Designing a minibinder against a Chondromyces epoxide hydrolase

The target is an epoxide hydrolase from Chondromyces: MSVVFEFIEALEHVEETGDVEPMARLFTPEAELSNLTMPHVERGVDGVRRFWAAYRGTFKAIRSEFRCVVEGERASALEWTSRARASDGAEVMCKGVSMLEHAGGKIRRFQTYIEPQVTRAPSSAA

The starting binder is: SDDVEEVYKAFFKMYMRHQLSILGELVDLEDYEIDIDFDFSEESQTFDISVSPKNEDASEEDLEILEKGADTLRKSFKKFKKDYQEFLKNQ

Modelled complex:
């Protein structure tokens, strides 16, 4: 029913199975997806699939939780934390915030900010 | 409208909190006075941040880290404000 609820369920499916199709169905045909810190914007149905496939493909495993949700009629803001296993086997914690712009019960624009890692092991070089 | 304004305001506040949390991993923020001026309404979207040490013992390197973080927040706010204003134009 809520755009945010359906988004969270679809994200869990991507994370568990790698299947991006339920997520892709939540976006409009002219959707835009981007990361706040990068200039690149993915667009359209194929862009949605590429974005979420790239997201899942970054990690051997990942599980996200949402801590704060502000859902409006035309936009929503989400605060999240993810526990992941990188391709080299390292466990990482990712945090961030995302914004969804709604159109007719679907997502027209998805914009995210991913907190950079500051505790990455410079001490392991000792 | 009102719910769009509220969502964008919440988004930047959450983003700002995350940025300050990162800075607190690098620097002891208790040693600094951090003043944030954030006004976000339909008529006004402004943000500023200033950092000053509480005492003379403050590390120059730590202050530089904090000032770089403040600059990042100022730059991010400019983009955020542009995005918000464009969203309002396109509704």
């Amino acid at each position: 029913m809520s755009v945010v609820f359906e988004f969270i369920e679809a994200l869990e499916h991507v994370e568990e199975t790698g299947d991006v199709e339920p997520m892709a169905r939540l976006f409009t045909p002219e959707a835009e997806l981007s990361n706040l810190t990068m200039p690149h914007v993915e667009r359209g149905v194929d862009g949605v699939r590429r974005f979420w496939a790239a997201y899942r493909g970054t990690f051997k495993a990942i599980r996200s939780e949402f801590r704060c949700v502000v859902e409006g009629e035309r936009a929503s803001a989400l605060e999240w934390t993810s526990r992941a296993r990188a391709s080299d086997g390292a466990e990482v914690m990712c945090k961030g915030v995302s914004m969804l712009e709604h159109a007719g019960g679907k997502i027209r624009r998805f914009q995210t900010y991913i907190e950079p890692q500051v505790t990455r092991a410079p001490s392991s070089a000792a | 409208s009102d719910d769009v304004e509220e969502v964008y305001k919440a988004f930047f506040k959450m983003y700002m909190r995350h940025q300050l949390s990162i800075l607190g991993e690098l620097v002891d923020l208790e040693d600094y006075e951090i003043d944030i001026d954030f006004d976000f309404s339909e008529e006004s979207q402004t943000f500023d941040i200033s950092v000053s040490p509480k005492n003379e013992d403050a590390s120059e390197e730590d202050l530089e880290i904090l000032e770089k973080g403040a600059d990042t927040l100022r730059k991010s706010f400019k983009k955020f404000k542009k995005d918000y204003q464009e969203f309002l134009k396109n509704q």

All structures and binding effects here are computed predictions, not laboratory measurements.

Trial 1. F11Q and Q91K together are strongly disfavored by the calculation. In the starting binder, F11 on the first helix rests against target L36, A77, V97, S98 and M99, while Q91 at the tail hydrogen bonds to target R74. The variant cannot be placed reliably. A polar amide probably suits that mostly hydrophobic patch poorly, though lysine near an arginine could also contribute.

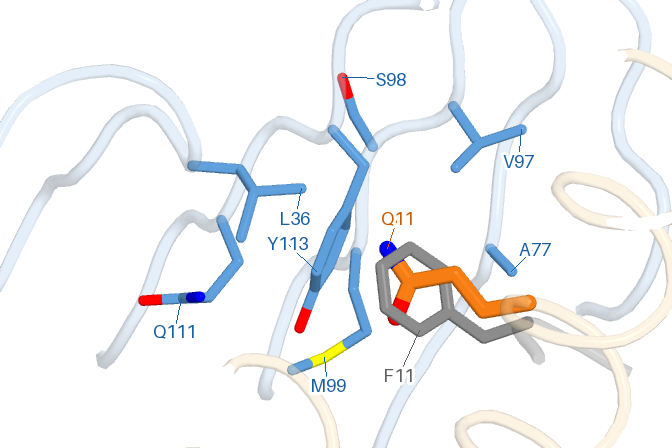
F11Q near target L36, A77, V97 and M99, with the old side chain gray, the new one orange and target residues blue. Only one of the repeated predictions is pictured each time, with dashes for its possible hydrogen bonds; the text counts only contacts that most of the models share.

Trial 2. With D83N and Q91N, predicted affinity is essentially unchanged, so the starting design remains the current lead. Position 83, on the second helix, trades its salt bridge with target R109 for a backbone hydrogen bond and keeps its bond to target Q111. N91 only grazes target R74. Binder Y8 gains hydrogen bonds to target R109 and Q111, which may offset the losses.

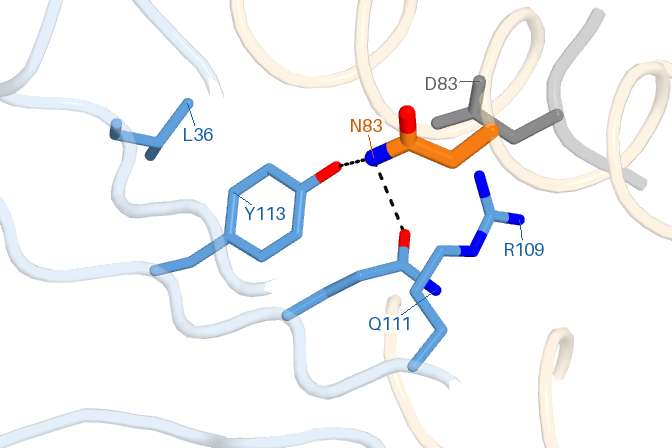
D83N beside target R109, Q111 and Y113.

Trial 3. Combining F11K with R17L makes predicted binding much weaker, and no dependable binding arrangement emerges. The pair puts a charge where F11 meets the target's hydrophobic patch and removes the salt bridge from binder R17 to target E79. Either could be costly.

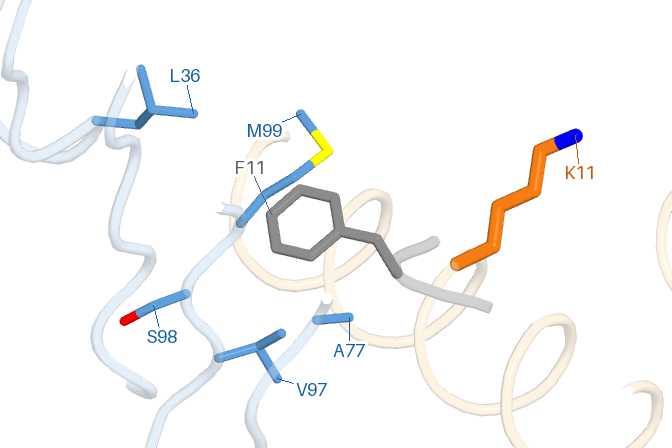
F11K with target L36, A77, V97, S98 and M99.

Trial 4. The variant carrying Q19P and F87Y ranks worse. Binder Q19 hydrogen bonds to target Y113, whereas proline makes only slight contact and tends to distort a helix. On the second helix, Y87 keeps the packing that F87 has against target E101 but loses that against R74.

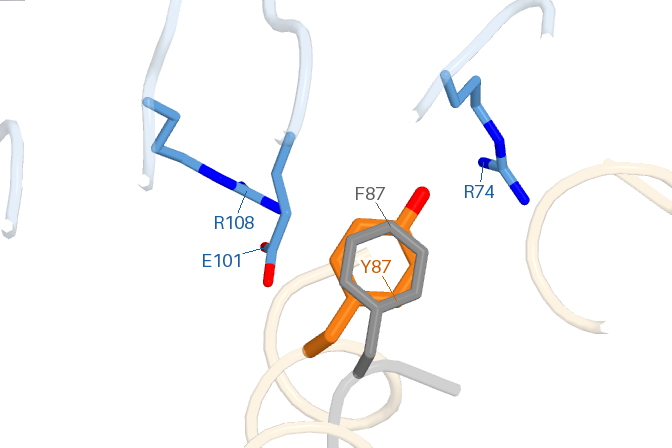
F87Y near target R74, E101 and R108.

Trial 5. F11V with E25Q is predicted to destabilize the complex. Valine still reaches target A77, V97 and M99 and picks up Y113, but loses L36 and S98, and binder M14 slips off target A77. Position 25 has little target contact in either form. The likelier explanation is that valine, although hydrophobic, fills the patch less well than a phenyl ring.

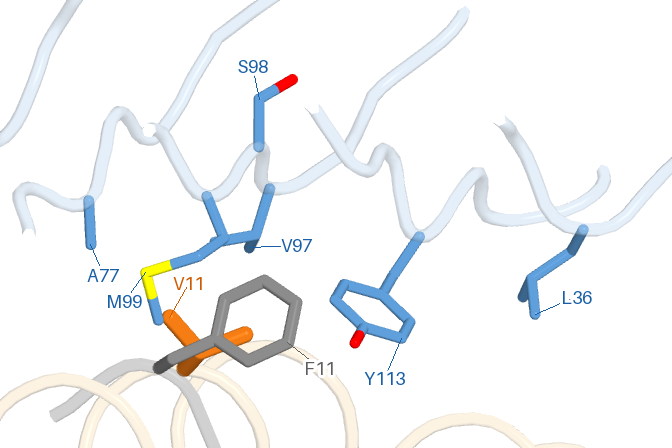
F11V among target L36, A77, V97, M99 and Y113.

Trial 6. Predicted affinity decreases with S1E and Q91I. Both ends of the binder originally hydrogen bond to target R74, and both bonds disappear. I91 packs against the arginine instead, while E1 hardly meets it and forms no salt bridge despite its complementary charge.

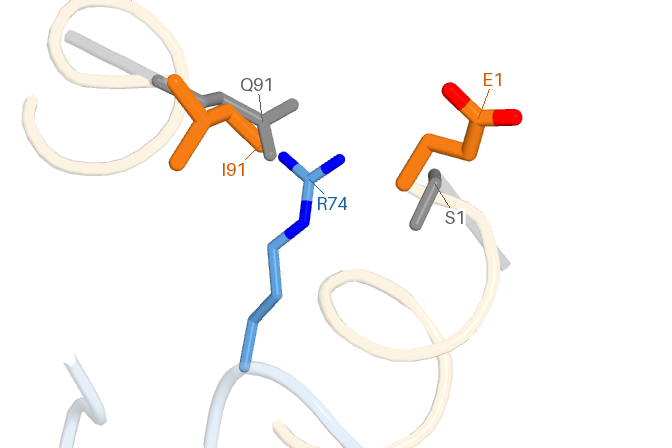
Q91I and S1E around target R74.

Trial 7. S41N, K75E and K81E together rank far worse, leaving the binder's position uncertain. Neither S41 on a binder strand nor the lysines on the second helix contact the target consistently, so contacts do not explain the result. Two charge reversals might disturb the binder's fold or its overall electrostatics.

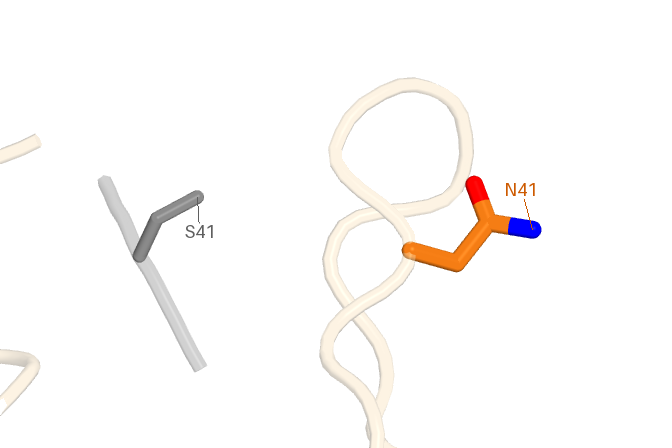
S41N, with the variant overlaid on the earlier design's pose and no target residue near enough to draw.

Trial 8. H18V and I22S are favored by the calculation, and this variant becomes the current lead. On the first helix, V18 gives up histidine's hydrogen bonds to target E79 and E115 but still packs against both and K95. One turn along, S22 replaces isoleucine's packing on target E115 and P116 with a hydrogen bond to E115. Binder E25 also gains a salt bridge to target K95. The substitutions may be complementary, one covering the carbon portions of these charged side chains and the other supplying a polar partner.

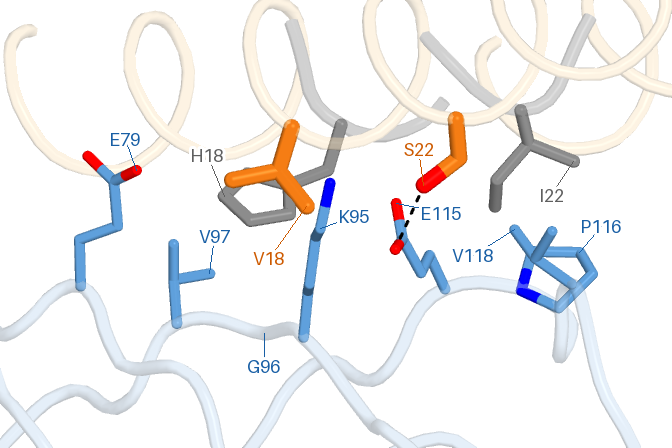
H18V and I22S with target E79, K95, E115 and P116.

Trial 9. Adding V18E, S76Y and D83T to the current lead sharply decreases predicted affinity. E18 places a negative charge near target E79 and E115, where valine packs without repulsion, making it a plausible cause. However, T83 also loses the salt bridge to target R109 and hydrogen bonds to Q111 and Y113. On the same helix, bulky Y76 now presses against target L36.

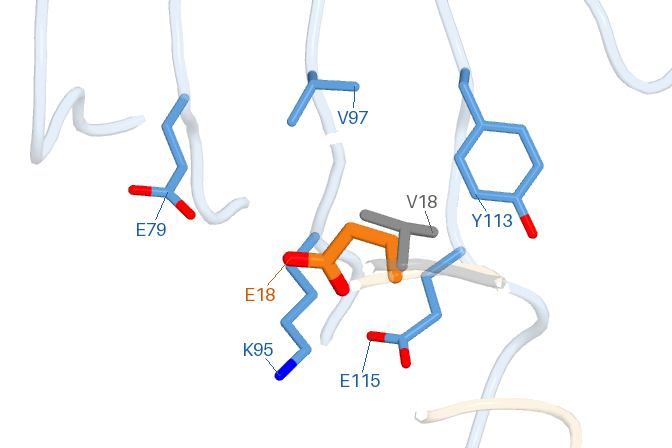
V18E near target E79, K95 and E115, with the old binder overlaid on the new pose.

Trial 10. V7I, Y15L and D83Y leave the ranking about level, and none is kept. On the first helix, I7 reaches target V70 but leaves A77, while L15 holds target V97 and Y113 but loses L36. Y83 gives up the salt bridge to target R109, yet packs on L36, R109 and Q111 and hydrogen bonds to S34. Gains and losses may roughly cancel.

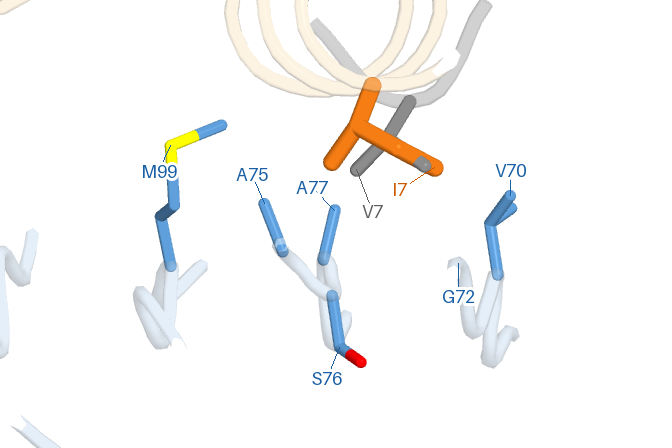
V7I beside target V70, A75, S76, A77 and M99.

Trial 11. Predicted binding is far weaker with Y8A and F11Y. Binder Y8 packs on target M99 and hydrogen bonds to E101, and alanine is too short to do either well. Y11 retains most of phenylalanine's contacts but loses target Y113, and the binder shifts on the target. The missing Y8 side chain could explain much of this, so the effect of the added hydroxyl at 11 remains unclear.

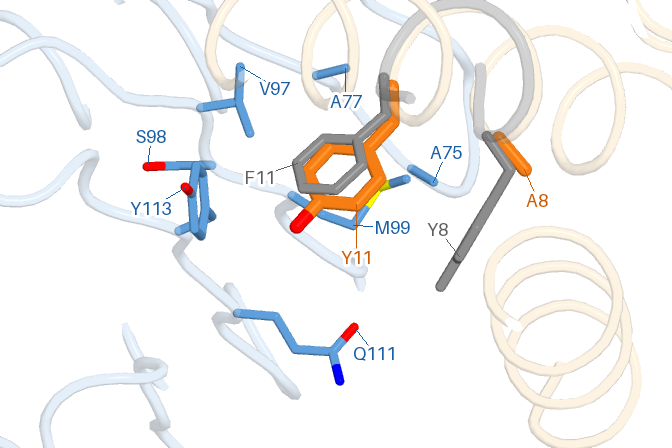
F11Y and Y8A with target A77, V97, M99 and Y113.

Trial 12. The calculation strongly disfavors D3Y with Y8F and yields no trustworthy placement. Binder D3, near the start of the first helix, hydrogen bonds to the backbone of target E73, and a large ring may fit that loop badly. Phenylalanine at 8 lacks the hydroxyl that bonds to target E101. Either substitution might be responsible.

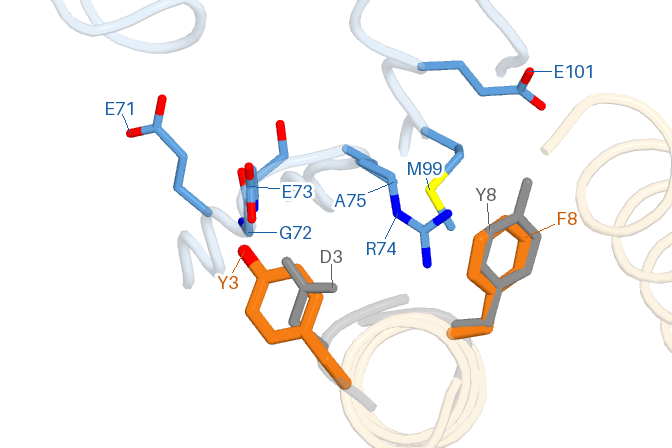
D3Y and Y8F near target E73, M99 and E101, with the variant overlaid on the earlier design's pose.

Trial 13. D3E, S41T and S76A are predicted to stabilize the complex, and all three enter the current lead. The longer E3 keeps the bond to the target E73 backbone and adds packing on G72 and E73, although like charges remain close. A76 settles against target Y113, which serine only brushes. T41 still has no lasting target contact, and binder E61 gains a salt bridge with target R120. Closer packing at 3 and 76 is a reasonable explanation, though their contributions cannot be separated.

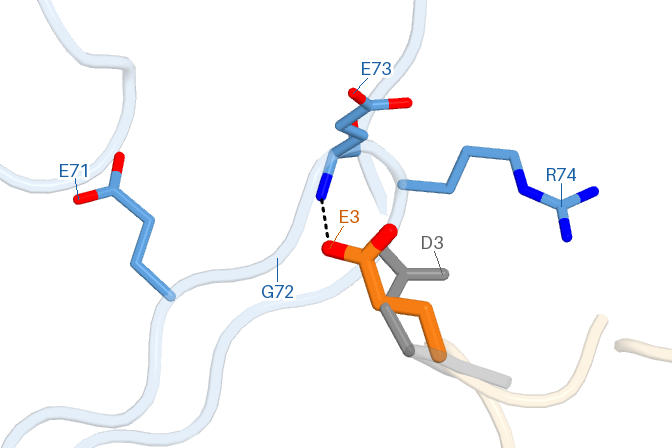
D3E beside target E71, G72, E73 and R74.

Trial 14. With V4S, L23I and E86P, the design ranks worse. Serine at 4 largely loses valine's contact with target R74. Proline at 86 removes a salt bridge to target R109 and may strain the second helix. Hydrogen bonds from binder Y8 to target E101 and binder Q91 to target R74 also vanish. New contacts, including I23 against target V118, apparently do not compensate.

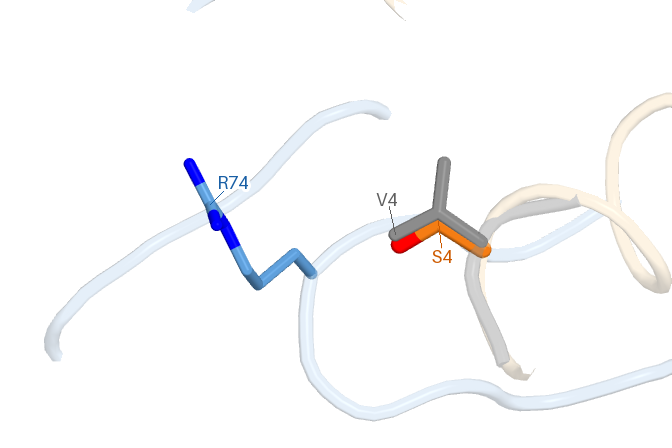
V4S next to target R74.

Trial 15. F11S, E61Y and F87K bring a large decrease in predicted affinity. Where F11 spans target A77, V97, S98, M99 and Y113, serine reaches only M99. Y61 exchanges the salt bridge to target R120 for packing and a bond to the A121 backbone, and K87 gains a salt bridge to target E101. The uncovered hydrophobic patch probably outweighs these additions, consistent with the other replacements of F11.

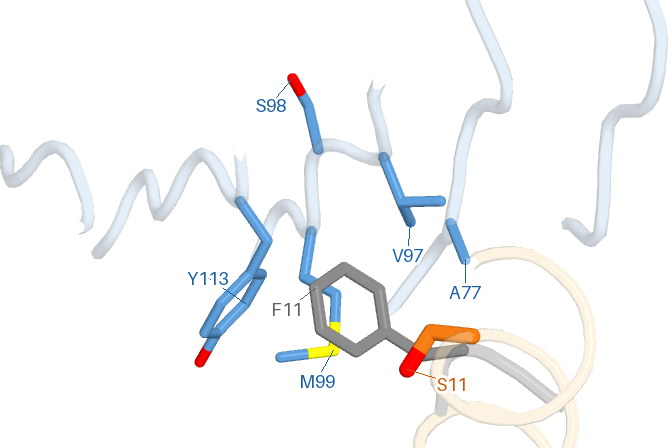
F11S with target A77, V97, S98, M99 and Y113.

Trial 16. V7I paired with S22R makes no clear difference to predicted binding, and the current lead stands. I7 again extends to target V70. R22 loses serine's hydrogen bond to target E115 and merely skims that region, forming no salt bridge. Either the serine bond is dispensable or other contacts make up for it.

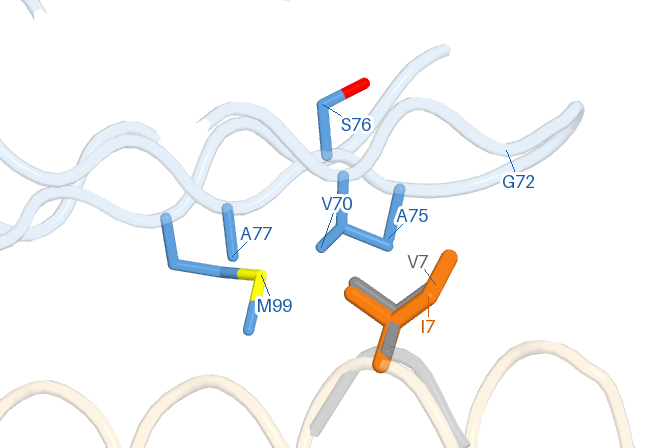
V7I near target V70, A75, S76 and M99.

Trial 17. Predicted affinity increases with V18I and Q19V, and both are carried forward. I18 keeps valine's contacts with target E79 and K95 and extends to G96 and E115. V19 packs on target P116, which glutamine scarcely reaches. Binder Y15 gains packing and a backbone hydrogen bond at target I114. Fuller nonpolar coverage seems to outweigh losing the salt bridge from binder E25 to target K95 and the bond from binder D83 to target Q111.

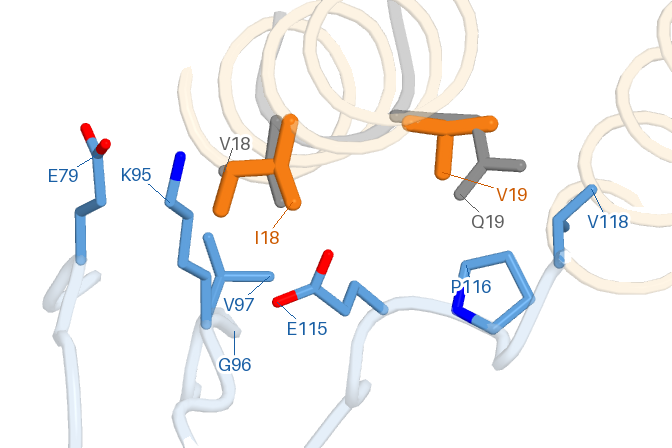
V18I and Q19V with target E79, K95, G96, E115 and P116.

That variant is the best overall. It ranks far better than the start, has a confidently predicted interface, and carries D3E, H18I, Q19V, I22S, S41T and S76A: SDEVEEVYKAFFKMYMRIVLSSLGELVDLEDYEIDIDFDFTEESQTFDISVSPKNEDASEEDLEILEKGADTLRKAFKKFKKDYQEFLKNQ

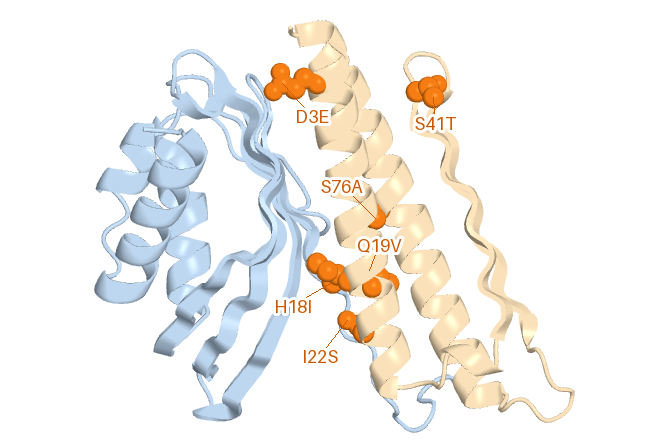
The final complex, with the target pale blue, the binder pale orange and side chains that differ from the start as orange spheres.

The predictions favor a binder whose first helix lays hydrophobic side chains across the target's strands. At its center is F11, covering target A77, V97, M99 and Y113, with V7, M14 and Y15 nearby. Every variant replacing F11 ranks worse, though each has other substitutions too. Tyrosine appears to suit position 8, where it both packs on target M99 and bonds to E101. Farther along, the calculation favors branched nonpolar residues at 18 and 19, against target E79, K95, E115 and P116. On the second helix, a small alanine at 76 sits beside F80 against target Y113.

Around this core, the favored design keeps polar partners: binder E3 for the target E73 backbone, S1 and Q91 for target R74, R17 for target E79, S22 for target E115, and D83 and E86 for target R109. Positions 7, 22 and 83 show some tolerance. The predictions argue against small or polar residues at 11, removing the Y8 hydroxyl, an acid at 18, prolines in the helices, and reversing the charges at 75 and 81 together, with the caution that each was tested only alongside other changes.